Engineer: The target is the ribonuclease VapC from Verrucomicrobiales, with this sequence: MSFKILPDTSAWISFFRDATDETGLKLRKLIELEADIYLCGPIVTEVLQGIRHDKDYKKILKLFELPDYFVMDCEVYEYAAEIYRGCRAKGFTIRSTMDCLIAATAITQDAHLLHQDRDYESIARVFPLKIW

The starting nanobody, numbered sequentially like the target, is: DVQLVESGGGLVQPGGSLRLSCAASGDTSNINSMGWYRQAPGKQRELVATISVAGYTKYADSVKGRFTISRDNAKNTVYLQMNSLRPEDTAVYYCNAYSYIEGEAPTMYWGQGTLVTVSS

The predicted pose of the binder on its target:
């Protein structure tokens, strides 16, 4: 069985920085094993907006041509709102709308999220989000 | 360890209904969600429906409006009510449980599968 992997913004940042943290190393291994890695719009925007040098920007743009993308629709937007509201009802305030959108996408596409952000841990306690 | 036991599969005519059950036993305290996957011959196993311990659900587009997942927390049991069945729903249906503890590798548990055949 092949799993779909959605590496979050923080996982990509760790990978590009050659960080030795667990998340960055996991993503490097997934890429080396040619795992079924996906992107989505919010992740691409967040990664690219943080790149200062045009040379690095072009390099990452080219890399981001390789994975397939999950496309979001109205149902995903509505589910993201449900994630925020459901987590709040359980005592968890999710600080980023982008985190809710990314989580909704992962759940909808039956993907495993690779991340290092406490908001996703809170979402996973309430919603059927799978973590890699 | 978690053990999953499915029941309720069978042969049904198009437009009919079936109800699948899955009882979880063993070390169930860390189950975050349970769900149903299905696999038709020669196809990849696909998610049908999932439900978290808090009761939040998600359905595959192909079954939305026809299938309903529910859970009985006291019995650690999930159900899949399948209405308006179509020949395309023919598959082996697998119960799944997802267990996750922060800081540990997650675990997915699978039932043995129950065959659903939709044929006239």
């Amino acid at each position: 069985m092949s799993f779909k992997i959605l590496p979050d913004t923080s996982a990509w940042i760790s990978f590009f920085r050659d960080a030795t943290d667990e998340t960055g190393l996991k993503l490097r291994k997934l890429i080396e094993l040619e795992a079924d890695i996906y992107l989505c719009g919010p992740i691409v925007t967040e990664v690219l907006q943080g790149i200062r040098h045009d040379k690095d920007y072009k390099k990452i743009l080219k890399l981001f041509e390789l994975p397939d993308y999950f496309v979001m629709d109205c149902e995903v937007y509505e589910y993201a709102a449900e994630i925020y509201r459901g987590c709040r009802a359980k005592g968890f305030t999710i600080r980023s709308t982008m985190d809710c959108l990314i989580a909704a996408t992962a759940i909808t596409q039956d993907a495993h999220l690779l991340h290092q952000d406490r908001d996703y841990e809170s979402i996973a306690r309430v919603f059927p989000l799978k973590i890699w | 360890d978690v053990q999953l036991v499915e029941s309720g599969g069978g042969l049904v005519q198009p437009g009919g209904s079936l109800r699948l059950s899955c009882a979880a036993s063993g070390d169930t305290s860390n189950i975050n969600s349970m769900g149903w996957y299905r696999q038709a011959p020669g196809k990849q196993r696909e998610l049908v429906a999932t439900i978290s311990v808090a009761g939040y659900t998600k359905y595959a587009d192909s079954v939305k409006g026809r299938f309903t997942i529910s859970r009985d927390n006291a019995k650690n049991t999930v159900y899949l009510q399948m209405n308006s069945l179509r020949p395309e729903d023919t598959a082996v249906y697998y119960c799944n449980a997802y267990s996750y503890i922060e800081g540990e590798a997650p675990t997915m548990y699978w039932g043995q599968g129950t065959l659903v055949t939709v044929s006239s």

Analyst: All structures and binding effects here are computed, not measured.

Engineer: The binder's Tyr98, in CDR3, rests against target Lys130 and hydrogen-bonds to the backbone of Ile131. Would ordering glutamate in place of Tyr98 give me a better binder?

Analyst: No, a far worse one is predicted, with no reliable bound arrangement. A charge complementary to Lys130 apparently cannot replace the ring and its hydrogen bond.

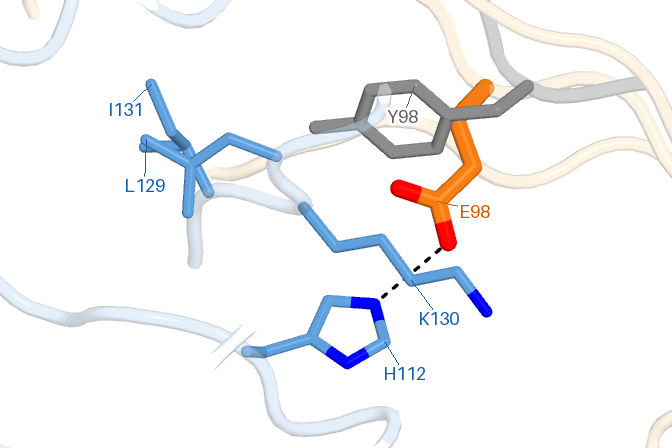
Glutamate in place of Tyr98 near target Lys130 and Ile131, with the old side chain gray, the new one orange and target residues blue. These views use one predicted model apiece and draw its polar contacts as dashes; the text follows the consensus of the predictions, so the two can differ.

Engineer: Tyr56, in CDR2, lies against target Glu82, Gly86, Val126 and Phe127. Weaker or stronger with glycine in its place?

Analyst: Much weaker, as modelled. Gly56 makes a backbone hydrogen bond with Val126, but the ring's packing is gone, probably the main cost. The binder's Glu102 also loses its packing against target Glu121.

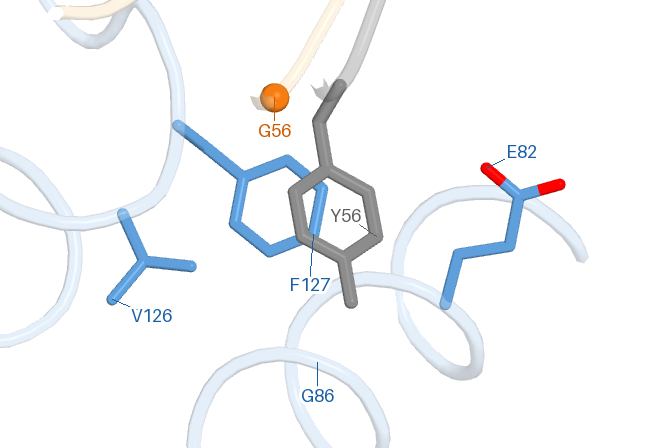
Glycine in place of Tyr56, with target Glu82, Gly86, Val126 and Phe127.

Engineer: How does aspartate in place of that same Tyr56 affect the bound state?

Analyst: It is predicted to be greatly destabilised, and no convincing complex emerges. A short, charged group probably suits neither the nonpolar patch nor nearby Glu82.

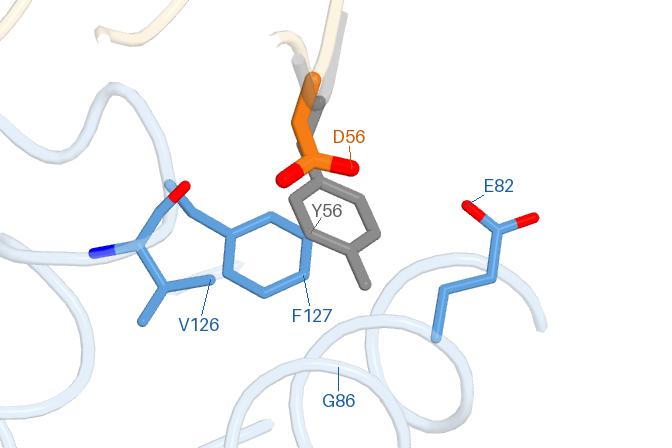
Aspartate in place of Tyr56, with target Glu82, Val126 and Phe127.

Engineer: Lys58, in CDR2, forms a salt bridge with target Glu75 and touches Tyr79, Ile107 and Thr108. Does tyrosine in its place make the binder stickier?

Analyst: Yes, stickier by prediction, so this variant becomes the incumbent. Tyr58 keeps the other contacts without the salt bridge, while Tyr56 loses touch with Glu82. Covering this largely nonpolar surface with a ring seems worth more than the charge pair.

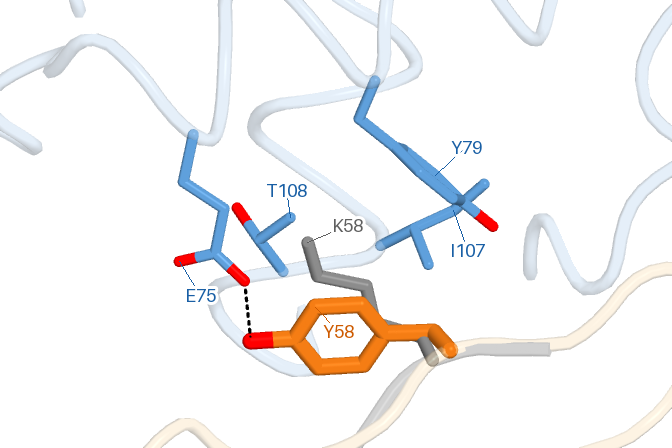
Tyrosine in place of Lys58, with target Glu75, Tyr79, Ile107 and Thr108.

Engineer: Tyr56 now touches target Gly86, Val126 and Phe127. Claim: phenylalanine in its place beats the incumbent. Agree or disagree?

Analyst: Disagree; it is predicted to bind far worse. Phe56 touches the same residues, so the contacts don't explain the drop. The hydroxyl seems to matter, although it has no clear bonding partner in the incumbent.

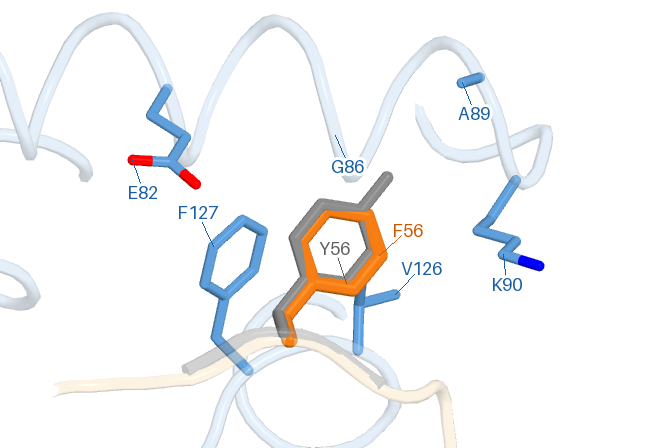
Phenylalanine in place of Tyr56, with target Gly86, Val126 and Phe127.

Engineer: Tyr58 sits on target Tyr79, Ile107 and Thr108. Would phenylalanine in its place be worth keeping?

Analyst: Not especially; predicted binding barely changes, and Tyr58 stays. Phe58 meets the same partners, suggesting that here the ring does the work and the hydroxyl is dispensable.

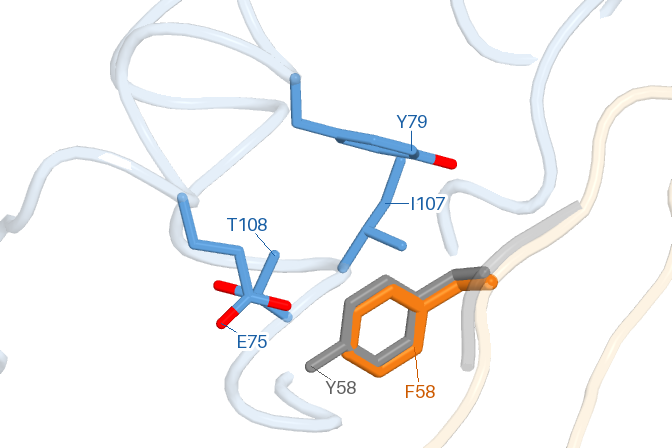
Phenylalanine in place of Tyr58, with target Tyr79, Ile107 and Thr108.

Engineer: Would ordering leucine in place of Tyr56, against target Gly86, Val126 and Phe127, give me a better binder?

Analyst: No, the prediction is far worse. Leu56 still reaches Val126 and Phe127 but misses Gly86. Being hydrophobic is apparently not enough here.

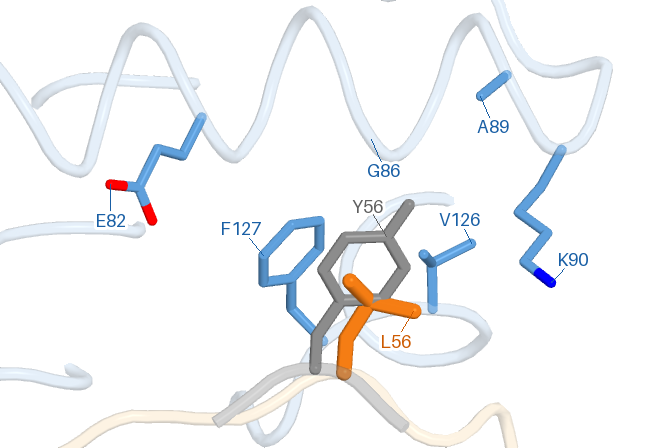
Leucine in place of Tyr56, with target Gly86, Val126 and Phe127.

Engineer: Back to Tyr98, which contacts target Lys130 and the Ile131 backbone. Weaker or stronger with arginine in its place?

Analyst: Much weaker in the prediction, which finds no dependable pose. Repulsion from Lys130 may contribute, but glutamate fares badly too, so losing the tyrosine is the likelier shared cause.

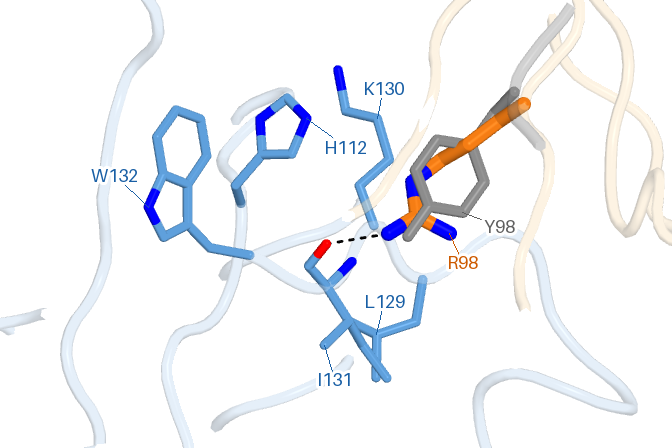
Arginine in place of Tyr98, with target His112, Lys130 and Ile131.

Engineer: Glu102, in CDR3, touches target Glu121, putting like charges together. What does arginine in its place do to the bound state?

Analyst: It is essentially unaltered, as computed, so Glu102 stays. Arg102 finds no lasting partner, which may be why reversing the charge brings nothing. Tyr56 gains a hydrogen bond to the Gly86 backbone and contact with target Lys90, without net benefit.

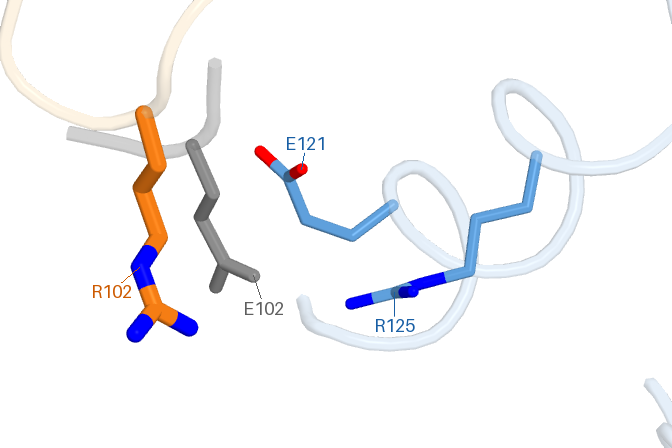
Arginine in place of Glu102, with target Glu121 and Arg125.

Engineer: With Tyr58 present, does glycine in place of Tyr56, the ring on target Gly86, Val126 and Phe127, make the binder stickier?

Analyst: No, it is predicted to be less sticky. Gly56 again bonds backbone to backbone with Val126, and the binder's Met108 loses contact with target Lys130. The drop is milder than before, but that bond still seems a poor trade for the ring.

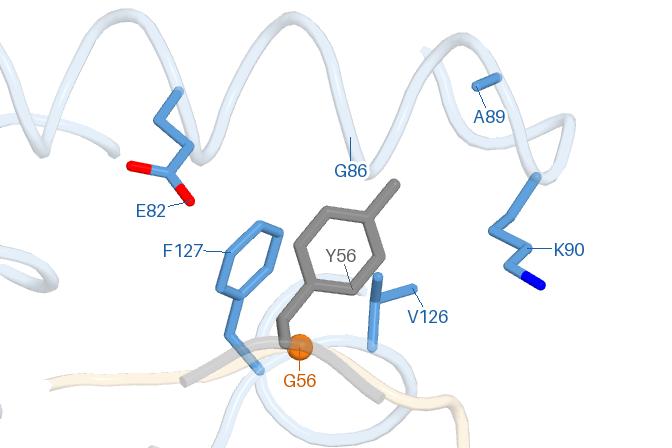
Glycine in place of Tyr56 in the Tyr58 design, with target Gly86, Val126 and Phe127.

Engineer: Tyr59, in CDR2, only grazes target Glu75. Claim: proline in its place beats the incumbent. Agree or disagree?

Analyst: Disagree; predicted binding is about equal, and Tyr59 stays. Pro59 makes no consistent contact, so the position probably contributes little.

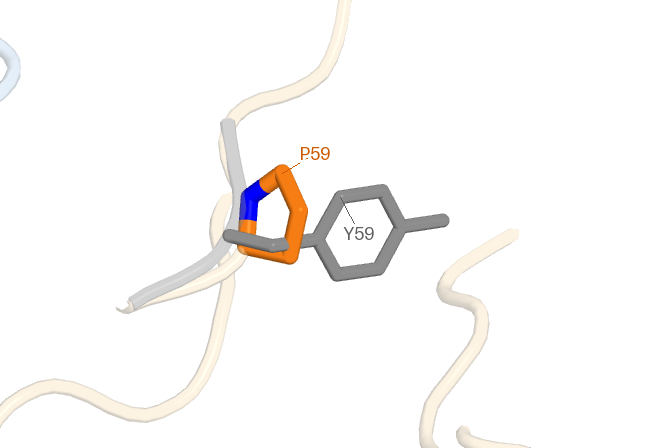
Proline in place of Tyr59, with no target residue close enough to be drawn.

Engineer: Met108, in CDR3, lies against target Phe3, His112 and Lys130. Would aspartate in its place be worth keeping?

Analyst: Yes, predicted binding improves, and this is the new incumbent. Asp108 still touches Phe3, hydrogen-bonds to His112 and forms a salt bridge with Lys130. The binder's Asn96 also gains a hydrogen bond to Lys130, and Tyr98 settles against Ile131. The carboxylate probably satisfies polar groups that methionine could only cover.

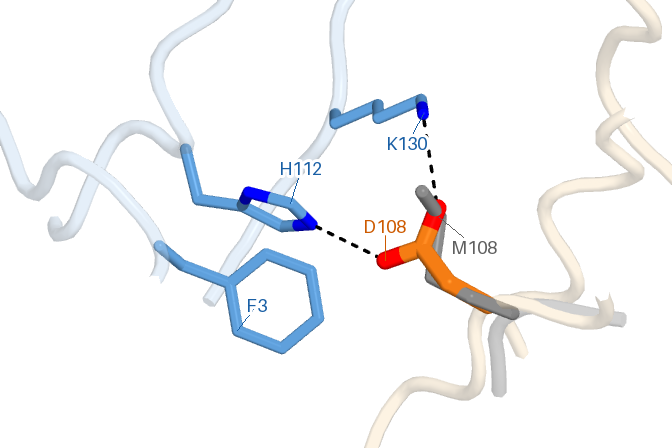
Aspartate in place of Met108, with target Phe3, His112 and Lys130.

Engineer: Ser33, in CDR1, touches target Pro128. Would ordering leucine in its place give me a better binder?

Analyst: No, a far worse one is expected. Leu33 keeps Pro128 and also reaches Lys130. The extra bulk may crowd that lysine and its polar partners, though the contacts alone don't establish this.

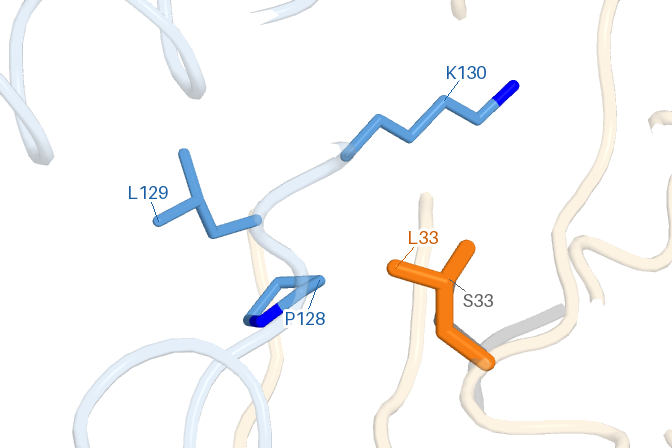
Leucine in place of Ser33, with target Pro128, Leu129 and Lys130.

Engineer: Weaker or stronger with tryptophan in place of Tyr56, over target Gly86, Val126 and Phe127?

Analyst: Weaker, as modelled. Trp56 has the same neighbours, so the contacts offer no explanation. Together with phenylalanine, it suggests the site prefers tyrosine's particular shape and polar tip.

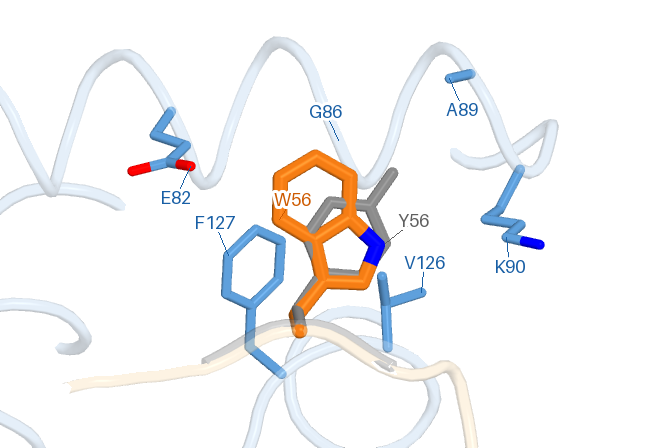
Tryptophan in place of Tyr56, with target Gly86, Val126 and Phe127.

Engineer: Asp108 touches target Phe3 and bonds with His112 and Lys130. How does phenylalanine in its place affect the bound state?

Analyst: It is greatly destabilised in the prediction. Phe108 touches all those residues but loses the hydrogen bond and salt bridge. The contacts of Asn96 with Lys130 and of Tyr98 against Ile131 go too, supporting the idea that the carboxylate organises this region.

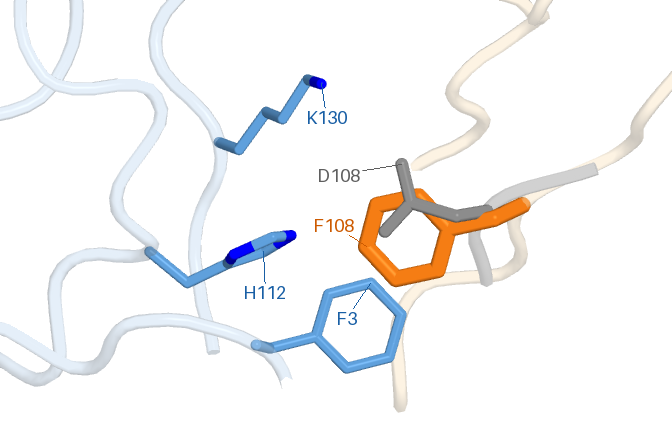
Phenylalanine in place of Asp108, with target Phe3, His112 and Lys130.

Engineer: Does leucine in place of Tyr58, on target Tyr79, Ile107 and Thr108, make the binder stickier?

Analyst: No, less sticky by prediction. Leu58 reaches the same residues, but since phenylalanine is tolerated, a flat ring probably fits them better than a branched chain.

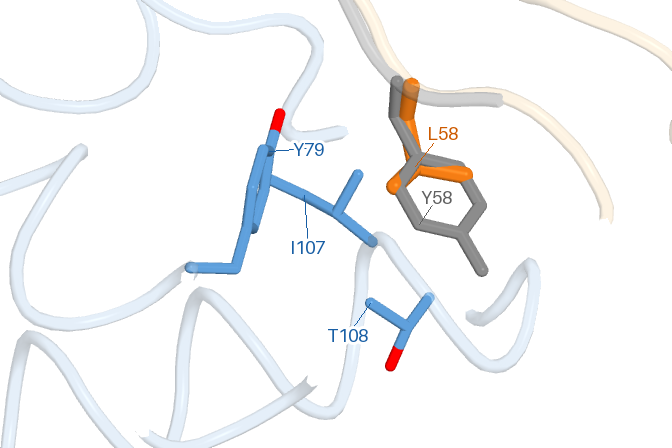
Leucine in place of Tyr58, with target Tyr79, Ile107 and Thr108.

Engineer: Tyr100, in CDR3, hydrogen-bonds to target Glu121 and rests against it and Ile131. Claim: histidine in its place beats the incumbent. Agree or disagree?

Analyst: Disagree; it is predicted to be about equal, so Tyr100 stays. His100 preserves those interactions, and the binder's Pro106 gains contact with Ile131. Either hydrogen-bonding ring seems to serve.

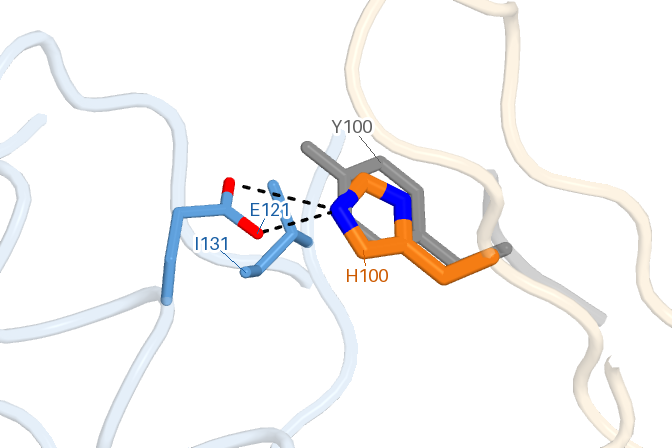
Histidine in place of Tyr100, with target Glu121 and Ile131.

Engineer: Which design is best overall?

Analyst: The one with tyrosine in place of Lys58 and aspartate in place of Met108. It is predicted to bind better than the start, with a confidently modelled interface. Its sequence is: DVQLVESGGGLVQPGGSLRLSCAASGDTSNINSMGWYRQAPGKQRELVATISVAGYTYYADSVKGRFTISRDNAKNTVYLQMNSLRPEDTAVYYCNAYSYIEGEAPTDYWGQGTLVTVSS

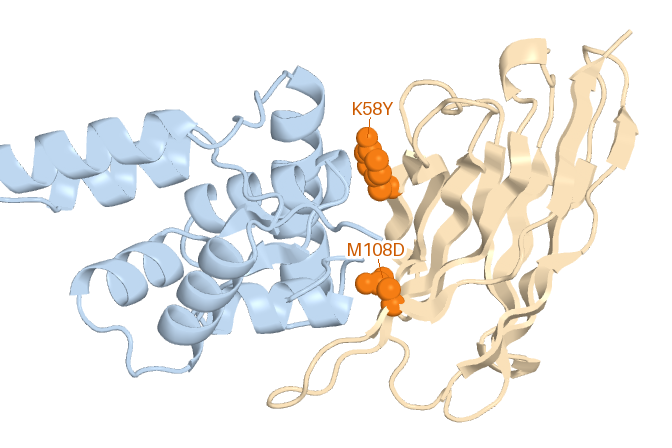
The whole final complex, with the target pale blue, the binder pale orange and the substituted side chains, Tyr58 and Asp108, as orange spheres.

Engineer: What does this target want from a binder?

Analyst: In CDR2, the predictions favor tyrosine specifically at 56, over target Gly86, Val126 and Phe127, and tyrosine or phenylalanine at 58, against target Tyr79, Ile107 and Thr108. Around target Lys130, they favor Tyr98 bonding to the Ile131 backbone, Asp108 pairing with His112 and Lys130, and the small Ser33 beside Pro128. Position 100 accepts tyrosine or histidine facing target Glu121, while the substitutions tried at 59 and 102 make little difference.

They argue against replacing Tyr56, even with another aromatic, and against a charge at 98, lysine or leucine at 58, a hydrophobic side chain at 108, or leucine's bulk at 33.